Researcher: The target is cytochrome c from Bacteroidota: MAFACGGRAENNKPVDSSPKFTQYYNQGEQLYQKYCSNCHQKDGAGLGRVYPPLNVSDYMDNHFNDVICLMRNGKKGELTVNNVNFHQPMPGIPALTDLEIAEIATYIYNTWSHQRGIVEVKEASMILNACPPSE

The starting antibody Fv, with heavy (HC) and light (LC) chains each numbered sequentially, is: VH: QVQLVQSGAEVKKPGSSVKVSCKASGYTSTDYAANWVRQAPGQGLEWMGRIFPHSGNTDYNGKFKGRVTITADKSTSTAYMELSSLRSEDTAVYYCARNENYRGYILYWGQGTLVTVSS VL: DIVMTQTPLSLPVTPGEPASISCRSSKSAYRGGGIHLLYWYLQKPGQSPQLLIYQASTRASGVPDRFSGSGSGTDFTLKISRVEAEDVGVYYCAQSVEVPNTFGGGTKVEIK

Modelled complex:
């Protein structure tokens, strides 16, 4: 029996209804690969009990504003995702602009199991201006 | 305990428009996508479009060629679907259908609204 | 548009026996990360649709374990291990991988 290569095609991107969504999504994917995928993996699956998954995540469902904030500020302390506790600190990425955070958020919230629609830069900026101080 | 309650049945003449409402209650958040799905008598389900209430962005089934407009009012937790230039083929039960979270599946369905288009 | 083809169109069953419904999509329902955006709904007579299976194989809350979903790519199956009288109705598969989202034509399950 020949195995197919591990090539489930990743070619089914969202067909969006606007050029702006496409722009944000495609830029978000590139930024995700650059800044996020080493820990969260290309498929968003995370790594065991060290790095939480993004591809199916109750935390992302329930804590949208916190997800926006932690991209810049990082996260220390305990985090529960899908009933699994994670203790590894997530570093913040202060070099990301508000637009880049909005683009990453558009990607992760519209890939795999999530379909939230676009995260616009104005929305991301409002959330980032209201983030609590990093613990 | 989440409920989606739609406006009542309507009888319309060809060429007119109909606007169906869908009020959500029992949600902890009203930002989740709202879909509209119709079912003609004896037929299957047909997706018409959706709105993401947080951004106001919409996706439409191109079959309707701009005859459908979906809106939401977050302050009243109500979504609306307006279908214009009605034809007899638009006679159907119209469902609102909403996600529970940001995942891409529908969990909650309204009771349906029968729209009858007849001359 | 992605065409969702269900077979059979009508499925008379004897209570206690298994049932199997096929759904084929004209384009892959795979989204990446092991996730297929493929769903199964049941519409009982006189009722609104209800979700049974999401992401090809995950049962929605409260759905009995006699229902199972499987498949990948373009080929998906819903199985009912032992059909009960309350399982009658029309079963629909659906995809949300692209706009417009589309449903299969339905499979009517009824007691013979």

Modeller: All structures and binding effects here are computed predictions, not measurements.

Researcher: Is LC S28Y likely to strengthen binding?

Modeller: No, it is predicted to be about neutral. The serine has no steady contact, whereas tyrosine hydrogen-bonds to the target's Gly7 backbone and rests against Gly7, Arg8 and Ala9. Those contacts bring no evident benefit, so the starting design remains the current lead.

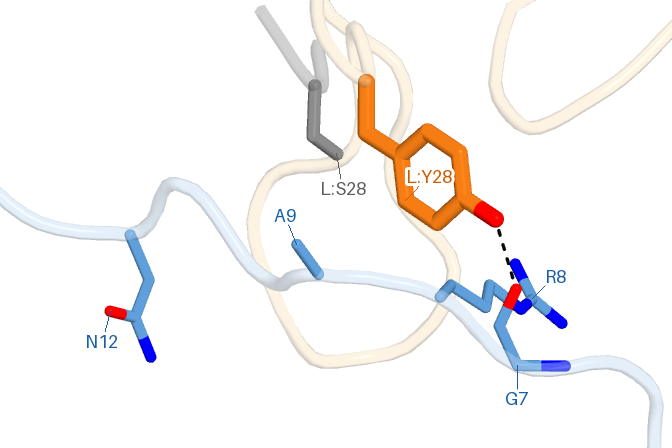
LC S28Y, with the old side chain gray, the new one orange, and target Gly7, Arg8, Ala9 and Asn12 blue. The close-ups each come from a single predicted structure, whose polar contacts are dashed; the discussion ignores those that don't recur across predictions.

Researcher: Assess whether HC G104P damages binding.

Modeller: It doesn't; predicted binding improves, and the change is kept. Glycine makes a backbone hydrogen bond with target Ser113. Proline gives that up but lies against target Ser113, His114 and Gln115, while HC Asn101 gains a bond to the target's Asp61 backbone. The ring may hold CDR-H3 in a suitable shape.

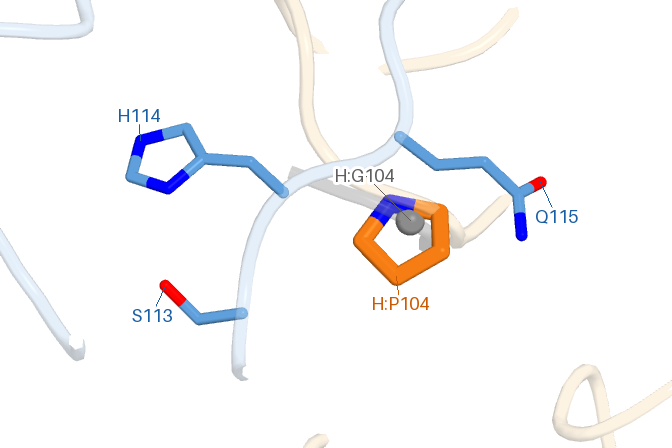
HC G104P with target Ser113, His114 and Gln115.

Researcher: Would HC N57Y make the antibody bind any differently from the current lead?

Modeller: Yes, far more weakly in the prediction, so it is dropped. The asparagine only grazes target Ser18 and Ile118. With tyrosine, the complex cannot be placed reliably, so a lack of room for the ring is only a guess.

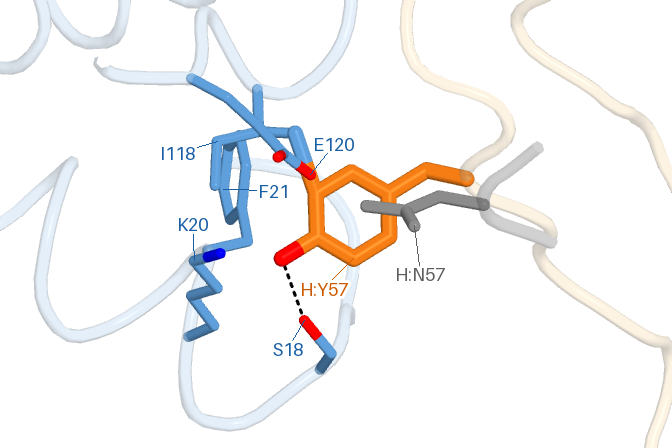
HC N57Y with target Ser18, Lys20, Phe21, Ile118 and Glu120.

Researcher: How would HC F52L change the interaction?

Modeller: It is expected to weaken it, so the current lead stands. This CDR-H2 phenylalanine lies against target Gln115, Arg116 and Gly117, while leucine hardly reaches the last two. HC Asp59 also loses its hydrogen bond to target Ser17. A flat ring probably covers this loop better than a shorter, branched side chain.

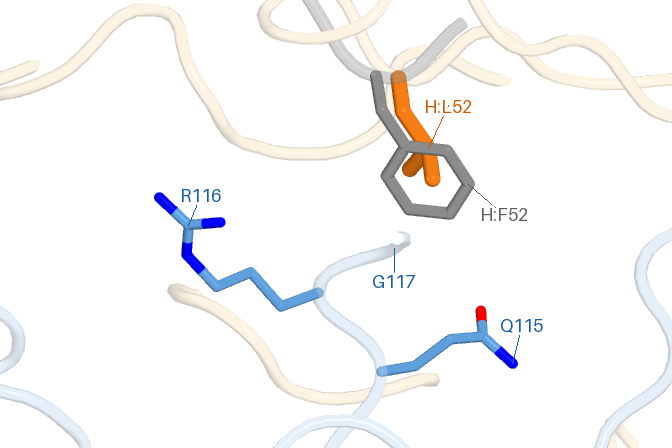
HC F52L with target Gln115, Arg116 and Gly117.

Researcher: Are HC Y102I and LC G32S together likely to strengthen binding?

Modeller: No, they are predicted to weaken it greatly, and neither is kept. HC Tyr102 contacts target Tyr109 and Arg116 and shares a backbone hydrogen bond with Gln115; LC Gly32 just brushes target Trp112. The variant has no trustworthy bound arrangement, and this step cannot separate the two changes.

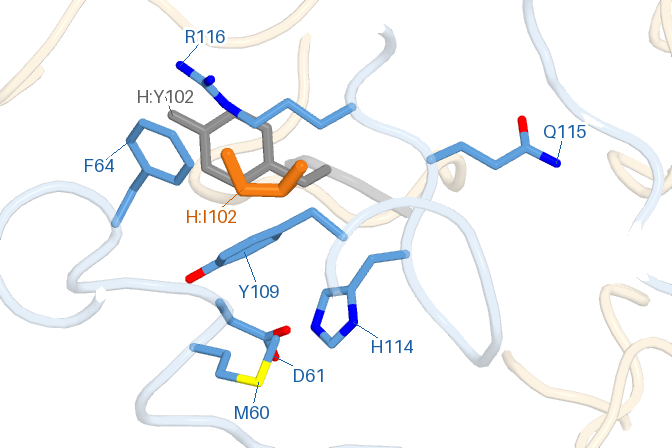
HC Y102I with target residues including Asp61, Tyr109, Gln115 and Arg116.

Researcher: Assess whether HC F52Y with HC N101K damages binding.

Modeller: It doesn't; modelled binding improves, and both join the current lead. HC Tyr52 keeps the ring against target Arg116 and Gly117 and adds a hydrogen bond to Gln115. HC Lys101 bonds to the target's Asp61 backbone, as the asparagine does. HC Arg103 gains a backbone bond with target Gln115, while HC Arg50 loses its bond to that residue. The new hydroxyl may help, but neither change can take the credit alone.

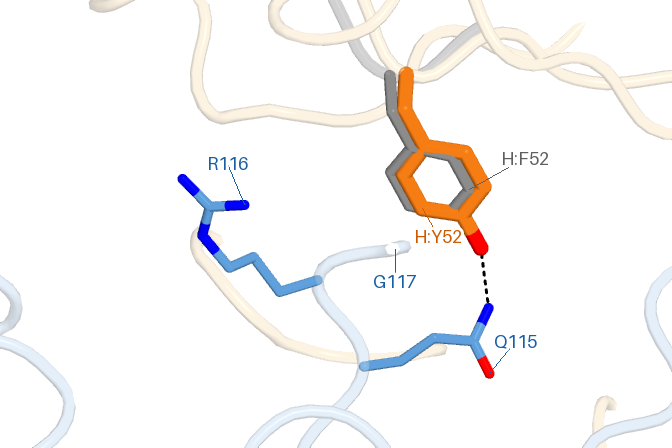
HC F52Y with target Gln115, Arg116 and Gly117.

Researcher: Would HC Y102N leave the antibody binding any differently?

Modeller: Yes, more strongly by prediction, so it carries forward. Asparagine retains the contact with target Tyr109 and the backbone bond with Gln115. Where tyrosine simply leans on target Asp61 and Arg116, it hydrogen-bonds to the Asp61 backbone and to Arg116. HC Asp31 also gains a salt bridge with that arginine. A compact amide seems to suit these polar neighbours.

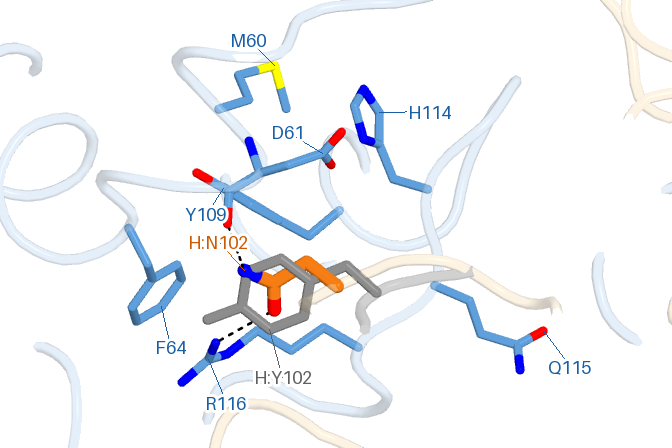
HC Y102N with target residues including Asp61, Tyr109, Gln115 and Arg116.

Researcher: How would LC R31P change the interaction?

Modeller: It is predicted to weaken it sharply, so arginine stays. This CDR-L1 arginine hydrogen-bonds to the target backbone at Asn12 and Asn110 and sits against Thr111 and Trp112. Proline holds no lasting contact, and the antibody shifts on the target. Losing both the long side chain and the backbone NH probably removes an anchor.

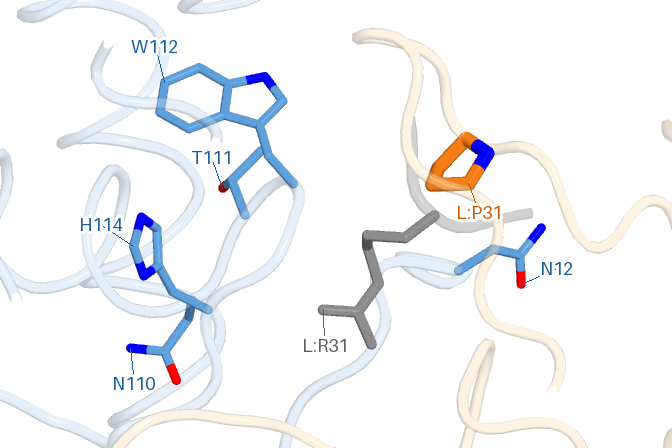
LC R31P with target Asn12, Asn110, Thr111, Trp112 and His114.

Researcher: Is LC R31E likely to strengthen binding?

Modeller: No, computed binding is far weaker, and the change is discarded. Glutamate forms a salt bridge with target Arg8 and bonds to the Trp112 backbone, but arginine's bonds to target Asn12 and Asn110 disappear and the antibody moves. A carboxylate cannot donate hydrogen bonds to backbone carbonyls, which may be what this position requires.

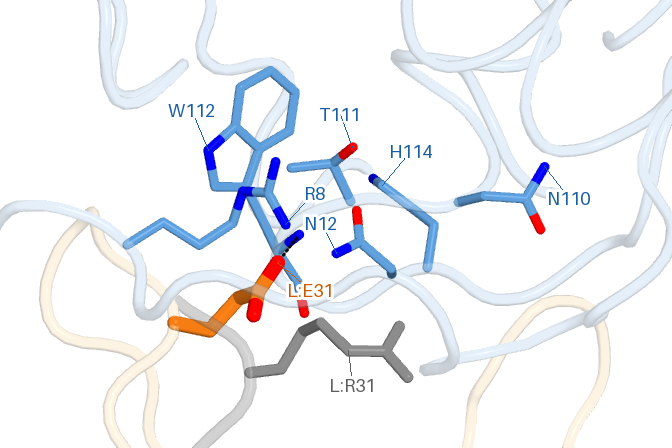
LC R31E with target residues including Arg8, Asn12, Asn110 and Trp112.

Researcher: Assess whether LC R31K damages binding.

Modeller: It does; predicted binding suffers, leaving the current lead in place. Lysine still touches target Trp112 but loses the bonds to Asn12 and Asn110. Positive charge alone appears insufficient: arginine's broad tip offers several donors that can bridge separate stretches of backbone.

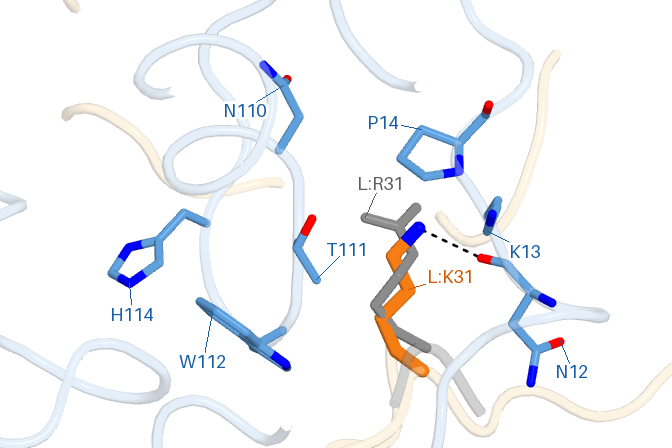
LC R31K with target residues including Asn12, Asn110, Thr111 and Trp112.

Researcher: Would HC D59E make binding any different from the current lead's?

Modeller: No, essentially no different in the prediction, so aspartate stays. It makes only glancing contact with target Asp16, and the longer glutamate puts its negative charge near that same acid. Neither complements it, and any added repulsion seems to cost little.

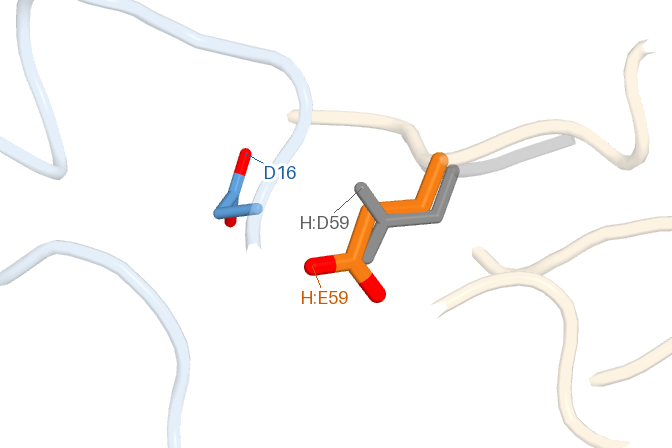
HC D59E with target Asp16.

Researcher: How would HC Y32R change the interaction?

Modeller: It is expected to strengthen it, and it enters the current lead. Neither residue makes steady contact with the target from this CDR-H1 position. Elsewhere, HC Arg103 gains a backbone bond with target Gln115, and HC Lys101 stops touching target Asp61. The effect may be indirect; the contacts do not clearly explain it.

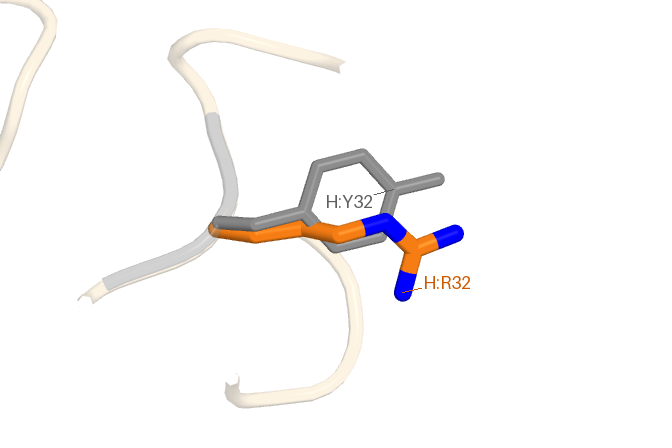
HC Y32R, with no target residue near enough to draw.

Researcher: Are LC R31K and LC S96N together likely to strengthen binding?

Modeller: No, they are predicted to weaken it, and both are dropped. Lysine again keeps target Trp112 but loses the bonds to Asn12 and Asn110, and the backbones of LC Ser28 and Tyr30 also release target Asn12. At LC position 96, either residue only skims target Gln115. Lysine is the likelier cause, given its earlier result alone.

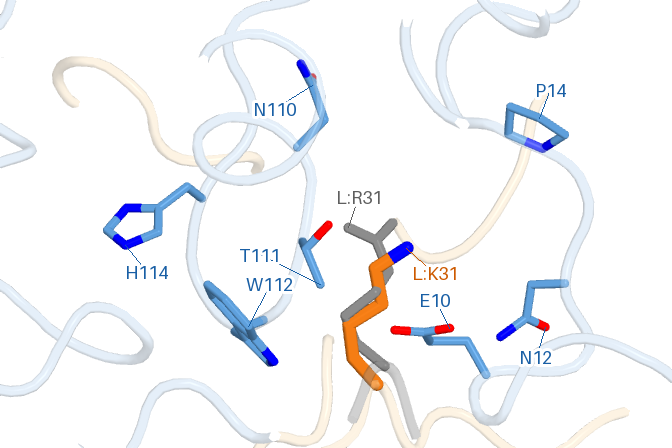
LC R31K with target residues including Asn12, Pro14, Asn110 and Trp112.

Researcher: Assess whether HC Y52S damages binding.

Modeller: It does; modelled binding suffers badly, so tyrosine stays. Serine keeps none of tyrosine's contacts with target Gln115, Arg116 and Gly117. HC Asp31 also loses its salt bridge with target Arg116, and HC His54 its hydrogen bonds to target Arg116 and Glu123. The ring probably supports this whole patch.

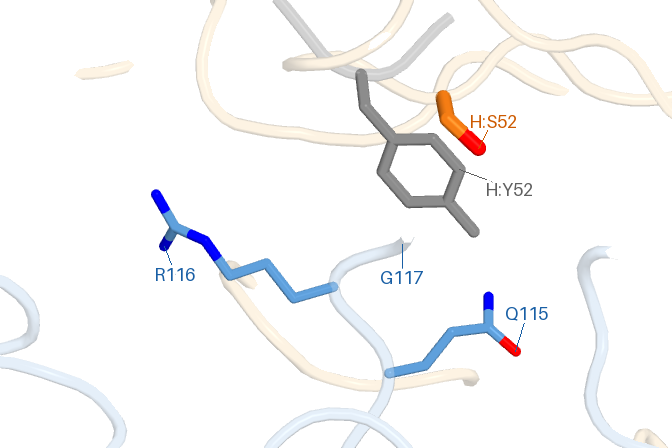
HC Y52S with target Gln115, Arg116 and Gly117.

Researcher: Would HC Y52R with HC R103K leave the antibody binding any differently?

Modeller: Yes, far more weakly as computed, so neither is kept. HC Arg52 forms a salt bridge with target Asp16 and touches Gly117, but loses tyrosine's hold on target Gln115 and Arg116. HC Lys103 preserves the salt bridge with target Asp61, trading the backbone bond with Gln115 for hydrogen bonds to Ser113 and His114. A cost for losing the ring would fit earlier steps, but either change could contribute.

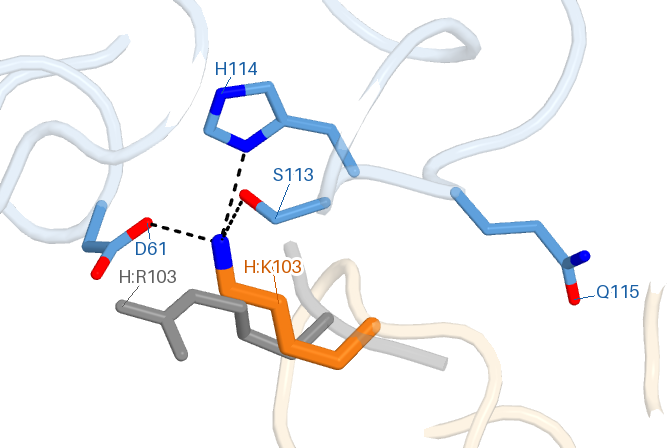
HC R103K with target Asp61, Ser113, His114 and Gln115.

Researcher: How would HC P104I change the interaction?

Modeller: It is predicted to weaken it greatly, so proline stays. Both residues touch target Gln115, and isoleucine restores the backbone bond with Ser113. However, HC Arg103 loses its bond with target Gln115, HC His54 with target Glu123, and LC Ser28 with target Asn12. Since glycine and isoleucine both trail proline, loop shape probably matters more than bulk or the restored bond.

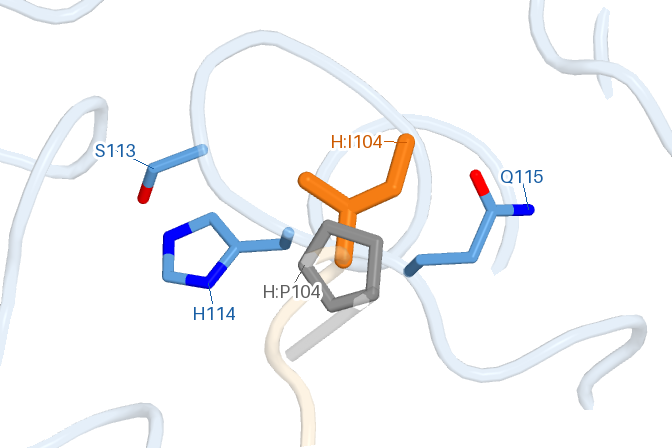
HC P104I with target Ser113, His114 and Gln115.

Researcher: Which design is best overall?

Modeller: The one carrying HC Y32R, F52Y, N101K, Y102N and G104P, with LC unchanged. Its interface is confidently modelled, and its predicted binding is far better than the starting design's: VH: QVQLVQSGAEVKKPGSSVKVSCKASGYTSTDRAANWVRQAPGQGLEWMGRIYPHSGNTDYNGKFKGRVTITADKSTSTAYMELSSLRSEDTAVYYCARNEKNRPYILYWGQGTLVTVSS VL: DIVMTQTPLSLPVTPGEPASISCRSSKSAYRGGGIHLLYWYLQKPGQSPQLLIYQASTRASGVPDRFSGSGSGTDFTLKISRVEAEDVGVYYCAQSVEVPNTFGGGTKVEIK

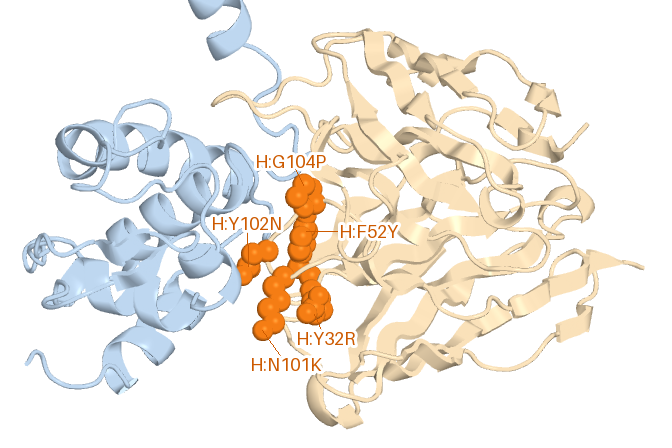
The final complex, with the target pale blue, the antibody pale orange, and side chains that differ from the start as orange spheres.

Researcher: What does this target want from a binder?

Modeller: The predictions favor a hold on the target's Trp112 to Gly117 loop, supported by contacts with its Asp61 and Asn12. That means an aromatic ring at HC 52, a small hydrogen-bonding asparagine at HC 102, proline at HC 104, and arginine at LC 31 to bridge the target backbone at Asn12 and Asn110. HC Arg103 supplies a salt bridge to target Asp61, though no step isolates its value. Arginine at HC 32 is also favored, for unclear reasons.

They disfavor removing the ring at HC 52, putting tyrosine at HC 57 or isoleucine at HC 104, and replacing LC Arg31, even with lysine. In these predictions, a new salt bridge does not make up for losing the established hydrogen bonds around that loop.